An arginine set between a leucine and a phenylalanine, near the end of a proline-containing loop, marks the site addressed here on a tail completion protein from unclassified Caudoviricetes. A short strand and a neighbouring helix make up much of the remaining surface. The binder is an antibody Fv, with VH and VL each numbered sequentially rather than by an antibody convention. Every structure, gain, loss and neutral effect below is computed, not measured.

The target sequence is: MTPEEKRLELHATLVRLLGSSNVYHQPPENLALRFPAIIYERVDYDVEYADDRPYHSVRQWQVSVVSQEPTHPVVDKLMELPTANFKTRYVVSGMQHDVVTIYY

The starting design is: VH: EVQLQQSGAEIVRSGASVKLSCAASGFTYTGYLIHWVKQRPEQGLEWIGWILFYDSVPAYAPKFQGKATMTADTSSNTAYLQLSRLTSEDTAVYFCNGEDLIDEYAYKDYWGQGTTLTVSS VL: DVLMTQTPLSLPVSLGDQASISCRSSQSLLANKNVSFLEWYLQKPGQSPKLLIYKASNRFSGVPDRFSGSGSGTDFTLKISRVEAEDLGVYYCFQTAYDKRTFGGGTKLEIK

Predicted starting complex, target first:
Amino acid sequence: MTPEEKRLELHATLVRLLGSSNVYHQPPENLALRFPAIIYERVDYDVEYADDRPYHSVRQWQVSVVSQEPTHPVVDKLMELPTANFKTRYVVSGMQHDVVTIYY
Amino acid sequence: EVQLQQSGAEIVRSGASVKLSCAASGFTYTGYLIHWVKQRPEQGLEWIGWILFYDSVPAYAPKFQGKATMTADTSSNTAYLQLSRLTSEDTAVYFCNGEDLIDEYAYKDYWGQGTTLTVSS
Amino acid sequence: DVLMTQTPLSLPVSLGDQASISCRSSQSLLANKNVSFLEWYLQKPGQSPKLLIYKASNRFSGVPDRFSGSGSGTDFTLKISRVEAEDLGVYYCFQTAYDKRTFGGGTKLEIK
């Protein structure tokens, strides 16, 4: 599976979890977004080893849930994903941000 | 360039089911929604739902829950609309429409040509 | 559900007239960046709908400049400065602010 196919598989998973098409991969800063939204971007590239050689690559993704509600239910669904780790939450311009990292 | 080719006209008996198709070409792979739109004779447009082409994740308008089933087959780049328990109210033209989820800069207007469904008693 | 109400239902005109079509939504279509996710379509008899305006006020490629869209939030207007014969048909507003999309009821632009 190509890296882009893997990303698109993640994208589809996020659409399914959110129940919405409002899923954005590294959107330009000037793009108008629909909310509630999931915004995701690659933040790291990790290599796992077997027999002192890399045997596959694992990507780290920052996945942000952005909504007008204080806690969107999709955050709990994201936390059920393998390797999910809750990083931070904050409010900007009246929008709640919940940030999770995952390896995918 | 994205092109949407819909299946031909159908005449189907009341009570039966039908499966309409919308074949896509020119997609770069995934990131497209396929919308289905119904138009009864001399009436307005009704949004049926969308389906995410890659993972076959659908969303339906409440009116079409239980009536319509949308699926997609990525190997043939074809989206399907199945209508069950047909009545005269299902006699309509059905359109498919493509929406690019990823490239908001390039607004595009992709419509299939429409498929006429006639439900006979 | 978001209800989209168009007025008038029928708009008889003479060629060369200015035409104005209203669309009101039951919920705000306003997103961030001061953008409203409202589209206008024209459908001519026997044809698929064609996009005229997106994001409330942006003309789609190839659409003549006699078409203009305005409005924000819940109230939107499509104007045609000088109606031509090719403009006759049914106009629909369409909201894309919410995943469950909704069309307006349509406005038929026809010769008086």
């Amino acid at each position: 599976m190509t890296p882009e196919e893997k990303r698109l598989e993640l994208h589809a998973t996020l659409v399914r979890l959110l129940g919405s098409s409002n899923v954005y991969h590294q959107p330009p800063e000037n793009l108008a977004l629909r909310f509630p939204a999931i915004i995701y971007e690659r933040v790291d590239y990790d290599v796992e080893y077997a027999d002192d050689r890399p045997y596959h690559s694992v990507r780290q993704w920052q996945v942000s849930v952005v909504s007008q509600e204080p806690t969107h239910p999709v955050v709990d669904k994201l936390m059920e994903l393998p390797t999910a780790n809750f990083k931070t939450r904050y409010v900007v311009s009246g929008m709640q941000h919940d940030v999770v990292t995952i390896y995918y | 360039e994205v092109q949407l080719q819909q299946s031909g006209a159908e005449i189907v008996r009341s009570g039966a089911s039908v499966k309409l198709s919308c074949a896509a070409s020119g997609f770069t792979y995934t990131g497209y929604l396929i919308h289905w739109v119904k138009q009864r004779p001399e009436q307005g447009l009704e949004w049926i739902g969308w389906i995410l082409f890659y993972d076959s994740v659908p969303a339906y308008a409440p009116k079409f829950q239980g009536k319509a089933t949308m699926t997609a087959d990525t190997s043939s780049n074809t989206a399907y609309l199945q209508l069950s328990r047909l009545t005269s109210e299902d006699t309509a033209v059905y359109f498919c429409n493509g929406e690019d989820l990823i490239d908001e800069y390039a607004y595009k207007d992709y419509w299939g040509q429409g498929t006429t469904l006639t439900v006979s008693s | 559900d978001v209800l989209m109400t168009q007025t008038p239902l029928s708009l008889p005109v003479s060629l060369g007239d200015q035409a104005s079509i209203s669309c009101r939504s039951s919920q705000s279509l306003l997103a961030n960046k001061n953008v409203s996710f409202l589209e206008w379509y024209l459908q001519k008899p026997g044809q698929s709908p064609k996009l005229l305006i997106y994001k409330a006020s942006n003309r789609f490629s190839g659409v003549p400049d006699r078409f203009s869209g305005s409005g924000s939030g819940t109230d939107f207007t499509l104007k045609i400065s000088r109606v031509e014969a090719e403009d006759l048909g049914v106009y629909y507003c369409f909201q894309t602010a919410y995943d469950k999309r909704t069309f307006g009821g349509g406005t038929k632009l026809e010769i008086k």

At the outset, CDR-H2 of VH lies against the target helix from Leu8 to Arg16, while CDR-L1 of VL follows the target loop from Glu29 to Phe35. In CDR-L3, VL Thr96 hydrogen-bonds to the target's arginine, Arg34, and VL Asp99 to target Ser20 and Ser21.

According to the prediction, the variant combining VH Y54F and VL N32K binds far worse than the starting design. VH Tyr54 originally rests on target Leu8, Glu9 and Ala12, and VL Asn32 hydrogen-bonds to the backbone of target Leu33 beside Phe35. The variant has no reliable pose, so the lost hydroxyl and the longer, charged lysine both remain suspects.

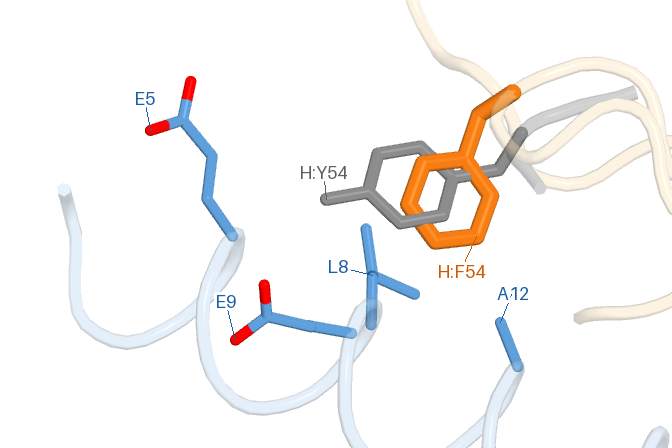
VH Y54F, laid onto the earlier design's pose, near target Glu5, Leu8, Glu9 and Ala12, with the old side chain gray, the new one orange and target residues blue. In every panel, a dashed line is a polar contact in that particular model; the text counts only contacts that most of the models share.

Introducing VH Y105W and VL F37L greatly decreases the predicted affinity. VH Tyr105 in CDR-H3 starts against target Pro28, and VL Phe37 in CDR-L1 against target Ala32 and Arg34. One ring grows and the other is removed, which could upset either fit, but the complex is too uncertain to show how.

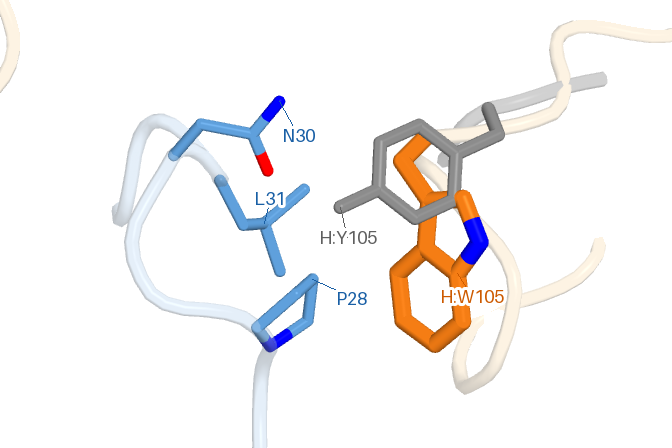
VH Y105W with target Pro28, Asn30 and Leu31.

With VH L33S and E104Y applied, predicted binding is roughly maintained. In CDR-H1, VH Leu33 grazes target Ser21, and serine keeps no steady contact. In CDR-H3, VH Glu104 only brushes target Arg34, whereas tyrosine hydrogen-bonds to the backbone of target His25 and lies against Pro27, Pro28 and Leu31. Elsewhere, VH Tyr54 trades target Ala12 for Glu5, and VL Asp99 loses its hydrogen bond to target Ser20. Gains and losses may cancel, and the starting design is retained.

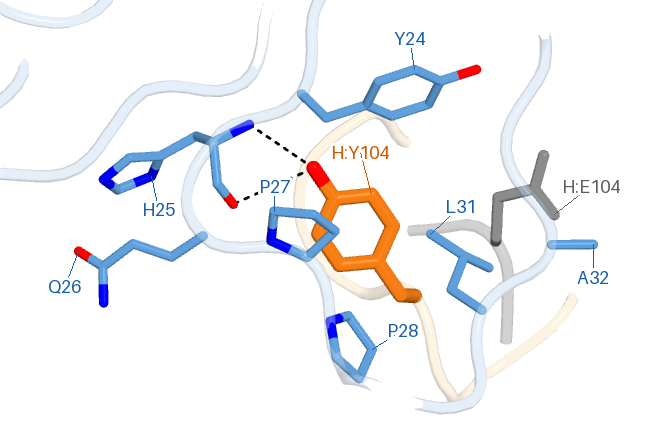
VH E104Y with target His25, Pro27, Pro28 and Leu31.

As far as modelled binding goes, the pair VH Y29R and L52S is detrimental. VH Tyr29 has no steady target contact, but VH Leu52 covers Ala12 and Val15 on the target helix. A small polar serine would suit that nonpolar patch poorly, although the variant cannot be placed with confidence and the arginine may also disturb CDR-H1.

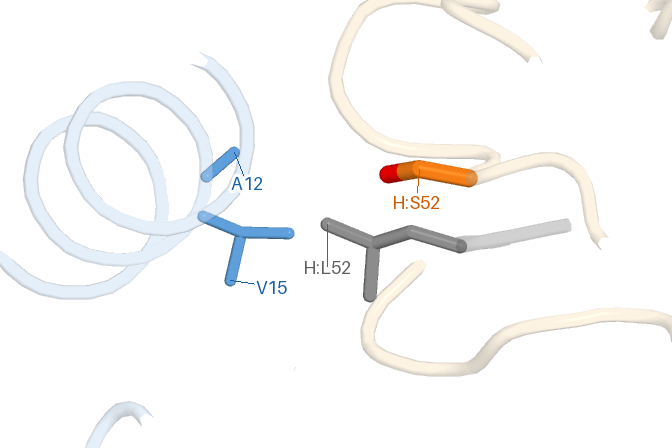
VH L52S with target Ala12 and Val15.

Bearing VH L52I and VL F37L, the binder is predicted to bind less strongly. Isoleucine is as hydrophobic as leucine but branches nearer the backbone, which may alter the fit on target Ala12 and Val15. The ring over target Ala32 and Arg34 is also removed again. No dependable pose emerges to separate these effects.

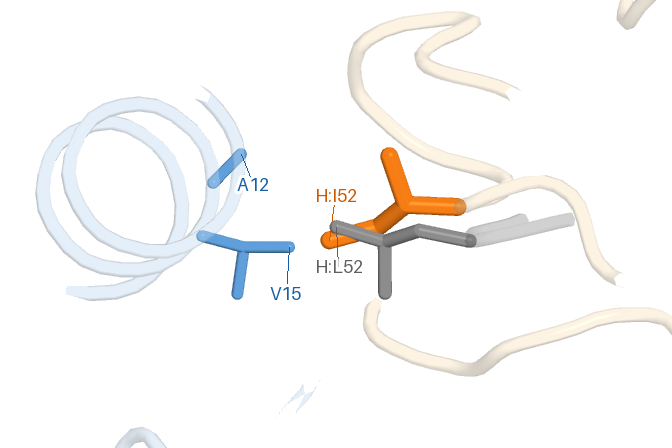
VH L52I with target Ala12 and Val15.

The prediction has the VL N32W and K33G variant binding worse than the starting design. VL Lys33 normally hydrogen-bonds to the backbone of target Glu29 and leans on Asn30 and Ala32. Glycine removes that side chain, while tryptophan puts a bulky ring where VL Asn32 meets the target backbone. Either could loosen CDR-L1, though the pose is unresolved.

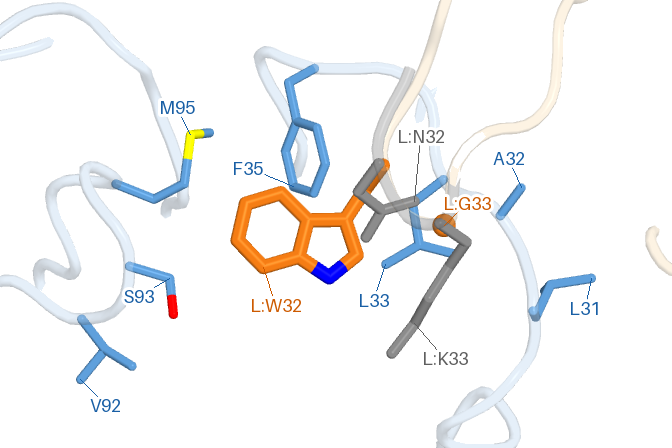
VL N32W and K33G with target Leu31, Ala32, Leu33 and Phe35.

Introducing VH D55N and VL A31Q increases the computed affinity. VH Asn55 stays on target Ala12 but gives up the aspartate's salt bridge to Arg16. VL Ala31 scarcely reaches target Leu33, whereas the longer glutamine lies against Arg34. The variant improves despite also losing the contact of VH Tyr54 with target Ala12 and the hydrogen bond of VL Asp99 to target Ser20. The salt bridge thus seems dispensable, but neither substitution can take sole credit. Both are carried forward in the best design so far.

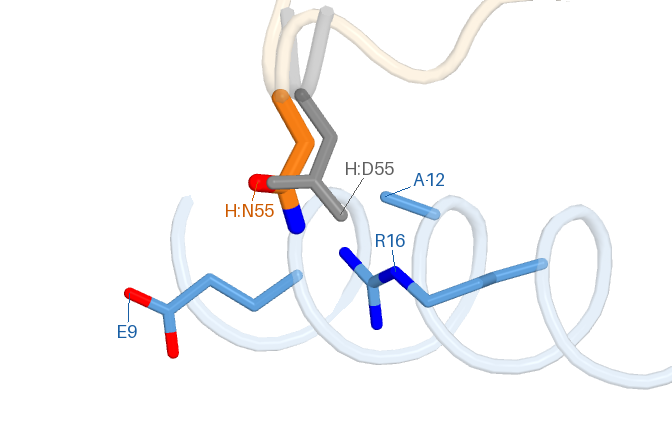
VH D55N with target Glu9, Ala12 and Arg16.

With VH V57A and E104Y applied, binding is expected to stay about level with the best design so far. Shortening VH Val57 leaves only a marginal contact with target Arg16. VH Glu104, which now rests on target Tyr24, gives way to a tyrosine that again reaches the His25 backbone, Pro27, Pro28 and Leu31. The added contacts bring no net gain, and neither substitution is kept.

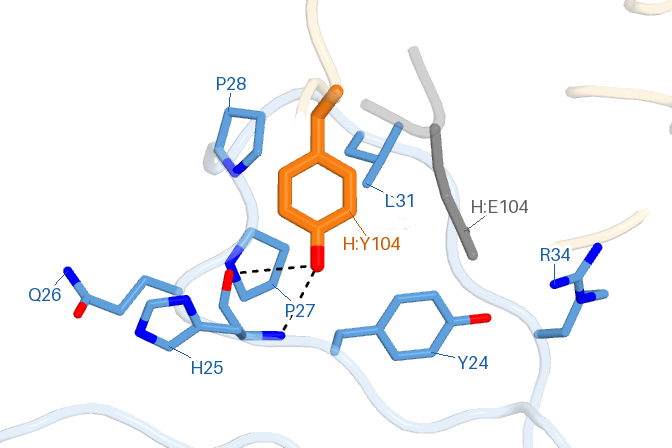
VH E104Y with target Tyr24, His25, Pro27, Pro28 and Leu31.

For predicted binding, the pairing of VH E104Y and VL N32S is strongly beneficial. The tyrosine again exchanges target Tyr24 for the His25 backbone, Pro27, Pro28 and Leu31, a surface well suited to a flat ring with a polar tip. VL Ser32 preserves the asparagine's contacts with target Leu33 and Phe35 and adds a backbone-to-backbone hydrogen bond with Leu33, perhaps because the shorter side chain lets the loops approach. Since E104Y gives no net gain with its earlier partners, the benefit may depend on the serine or on the combination. This variant becomes the best design so far, and both substitutions are carried forward.

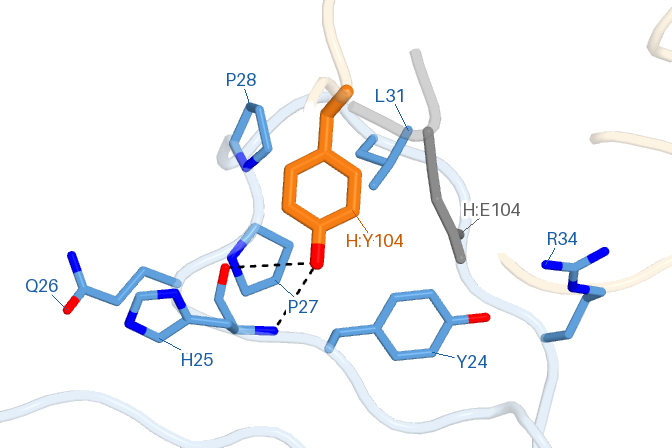
VH E104Y with target His25, Pro27, Pro28 and Leu31.

Bearing VH S56G and V57A, the binder has essentially unchanged predicted strength. VH Ser56 has no steady contact, and the glycine just touches target Arg16, on which VH Ala57 still rests. VH Tyr54 regains target Ala12, and VH Asn55 forms hydrogen bonds with Ala12 and Arg16, while VL Phe37 loses target Leu33. This part of CDR-H2 apparently tolerates smaller residues, but the pair is not adopted.

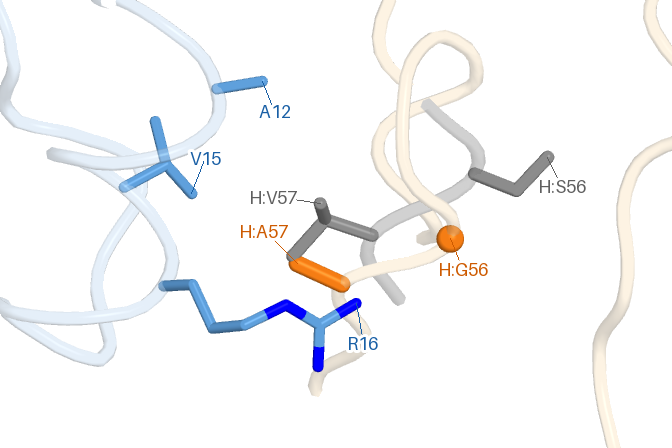
VH S56G and V57A with target Ala12, Val15 and Arg16.

According to the prediction, the VH G31N and V57A variant binds much like the best design so far. VH Asn31 hydrogen-bonds to target Arg7, where glycine has no steady contact. However, VH Thr30 leaves target Leu8 and VH Ala57 leaves Arg16. The new bond may merely offset the lost packing, and the variant is set aside.

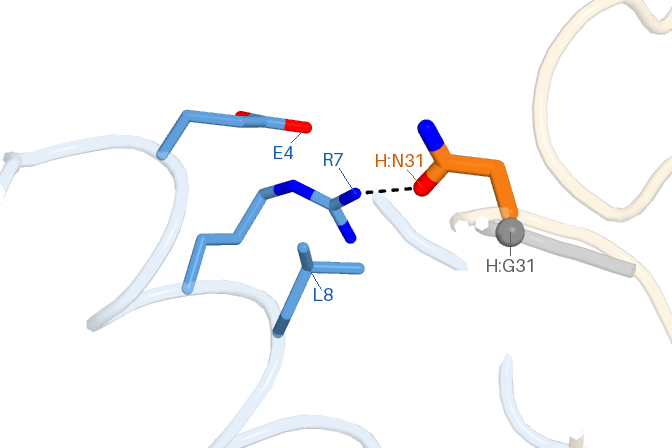
VH G31N with target Glu4, Arg7 and Leu8.

Introducing VH L52F and VL D99G sharply lowers the modelled affinity. The phenylalanine sits on target His11 and Ala12, abandoning the leucine's contact with Val15. The glycine forfeits the aspartate's packing on target Ser20 and its hydrogen bonding to the side chain and backbone of Ser21. VH Tyr104 picks up target Tyr24, and VL Lys33 loses target Leu31. Both the shifted helix contact and the missing polar anchor plausibly contribute.

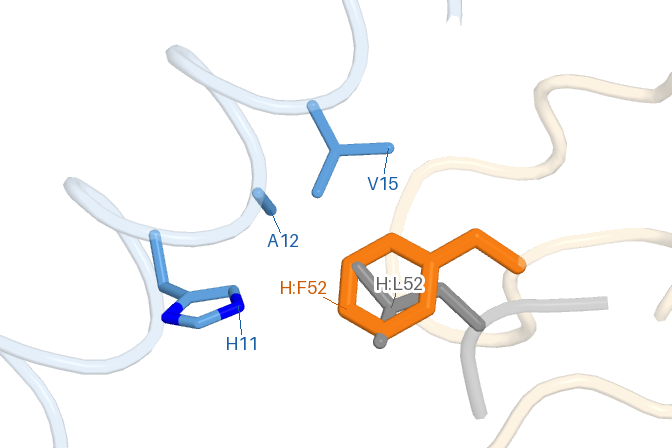
VH L52F with target His11, Ala12 and Val15.

With VH Y104K and VL T96N applied, predicted binding is greatly reduced. The lysine turns to target Tyr24 and the backbone of Val23, leaving His25, the prolines and Leu31, and VH Leu33 loses target Ser21. VL Asn96 retains the threonine's backbone hydrogen bond to target Arg34. The lost ring is therefore the more visible cause, although it is not isolated.

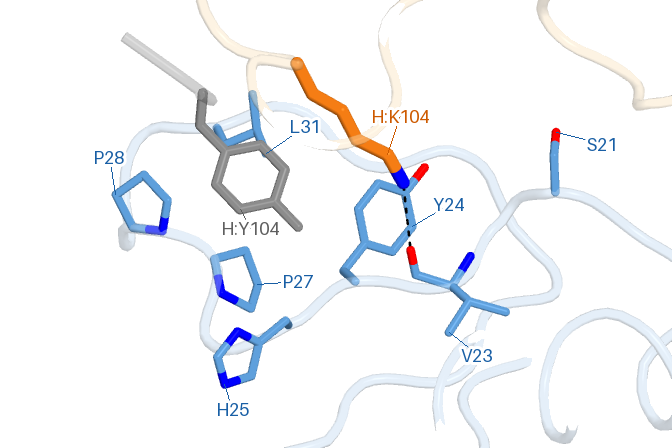
VH Y104K with target Val23, Tyr24, His25, Pro27, Pro28 and Leu31.

In terms of computed binding, VH W50F with Y104V is highly detrimental. VH Trp50 in CDR-H2 spans target Val15, Ser20 and Ser21, whereas the smaller phenylalanine only skims Ser21. VH Val104 reaches target Leu31 alone. VL Lys33 loses that leucine, although VL Asp99 recovers its hydrogen bond to target Ser20. Hydrophobic character without sufficient reach seems inadequate at one or both positions.

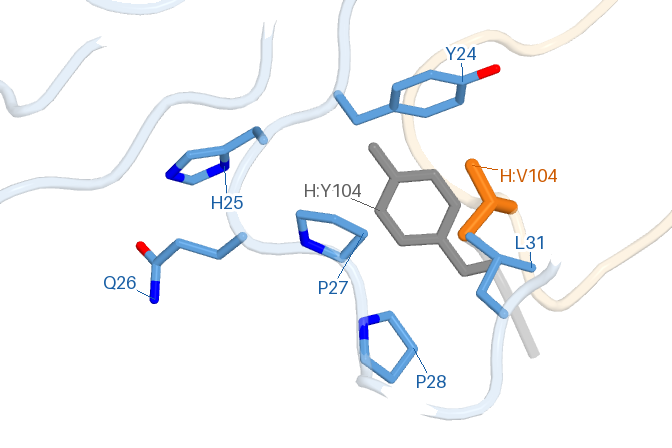
VH Y104V with target His25, Pro27, Pro28 and Leu31.

Bearing VH L33G and VL S32Q, the binder is expected to bind far less strongly. The glycine removes the leucine's packing on target Ser21. The glutamine touches target Ala32, Leu33 and Phe35 and still hydrogen-bonds to the Leu33 backbone, but the bond between the main chains is gone. VL Gln31 also loses its hydrogen bond to the target Phe35 backbone and VL Phe37 leaves target Leu33, while VH Tyr104 gains target Tyr24. The longer side chain may be holding CDR-L1 away from its close fit.

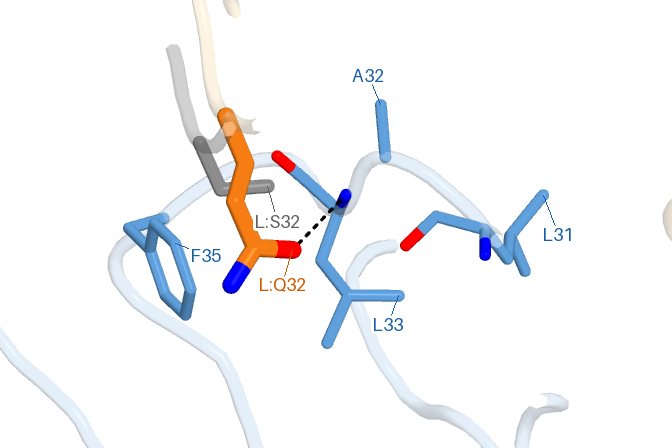
VL S32Q with target Ala32, Leu33 and Phe35.

The VL K33N and D99E variant is predicted to bind far worse than the best design so far. VL Asn33 hydrogen-bonds to the target Asn30 backbone but lacks the lysine's reach to Glu29 and its packing along Asn30, Leu31 and Ala32. VL Phe37 also loses target Leu33. VL Glu99 actually extends the contacts with target Ser20 and Ser21, so the contacts point toward the lysine's removal, without excluding strain from the longer acid.

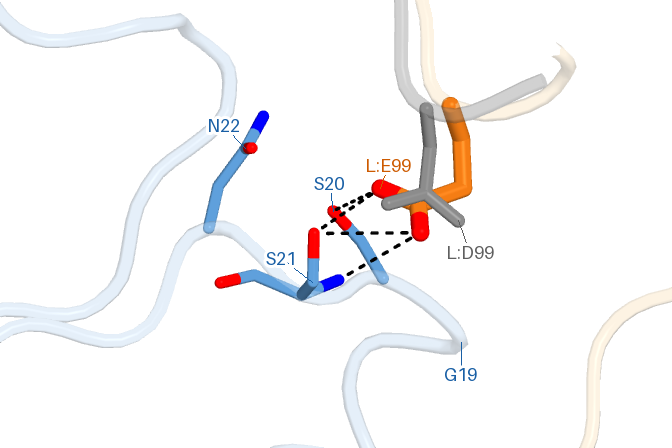
VL D99E with target Gly19, Ser20, Ser21 and Asn22.

Introducing VH Y104D and VL F37W markedly decreases the predicted affinity. The short, charged aspartate leaves target His25 and the prolines and hardly meets Leu31, which VH Tyr105 now contacts. The tryptophan keeps target Ala32 and Arg34 but loses Leu33. VL Ser32 loses its main-chain bond with target Leu33, and VH Leu33 leaves target Ser21. Both chains appear to fit less closely, and the variant is discarded.

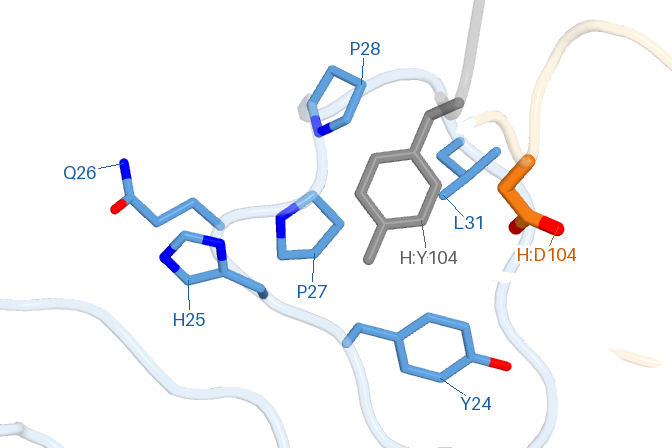
VH Y104D with target His25, Pro27, Pro28 and Leu31.

The best design overall carries VH D55N and E104Y with VL A31Q and N32S. It is predicted to bind far better than the starting design, through a confidently modelled interface.

Its sequence is: VH: EVQLQQSGAEIVRSGASVKLSCAASGFTYTGYLIHWVKQRPEQGLEWIGWILFYNSVPAYAPKFQGKATMTADTSSNTAYLQLSRLTSEDTAVYFCNGEDLIDYYAYKDYWGQGTTLTVSS VL: DVLMTQTPLSLPVSLGDQASISCRSSQSLLQSKNVSFLEWYLQKPGQSPKLLIYKASNRFSGVPDRFSGSGSGTDFTLKISRVEAEDLGVYYCFQTAYDKRTFGGGTKLEIK

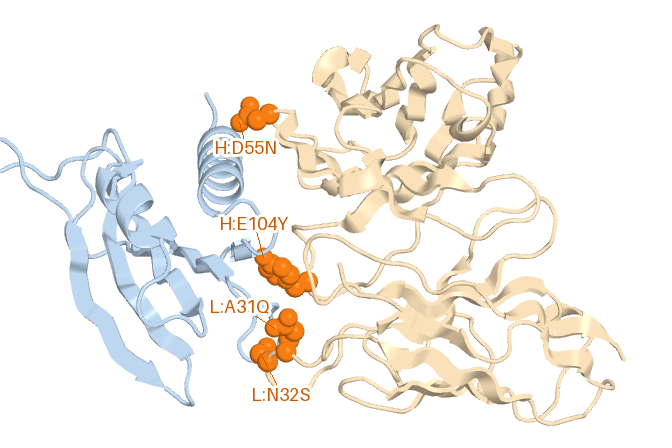
The final complex, with the target pale blue, the binder pale orange and side chains that differ from the start shown as orange spheres.

Because every variant pairs substitutions, preferences at single positions remain inferences. Along the target loop from Glu29 to Phe35, the predictions favor close backbone contact from CDR-L1: glutamine at VL 31, a small serine at VL 32, a long lysine at VL 33 and phenylalanine at VL 37. They favor tyrosines at VH 104 and 105 over the target's prolines, with the former also reaching Leu31 and the His25 backbone. Target Arg34 is met by the VL Thr96 backbone and a salt bridge from VH Glu99, although the like charge of VL Arg101 nearby is an untested liability.

On the target helix and the serines beyond it, the predictions favor keeping VH Trp50, Leu52 and Tyr54, together with VL Asp99. A salt bridge to target Arg16 appears unnecessary, and VH 56 and 57 accept small residues. The changes to avoid, on this modelled evidence, are long or bulky side chains at VL 32, shortening VL Lys33, replacing VH Tyr104 with a charged or small residue, and altering the size or shape of VH Trp50, VH Leu52 or VL Phe37.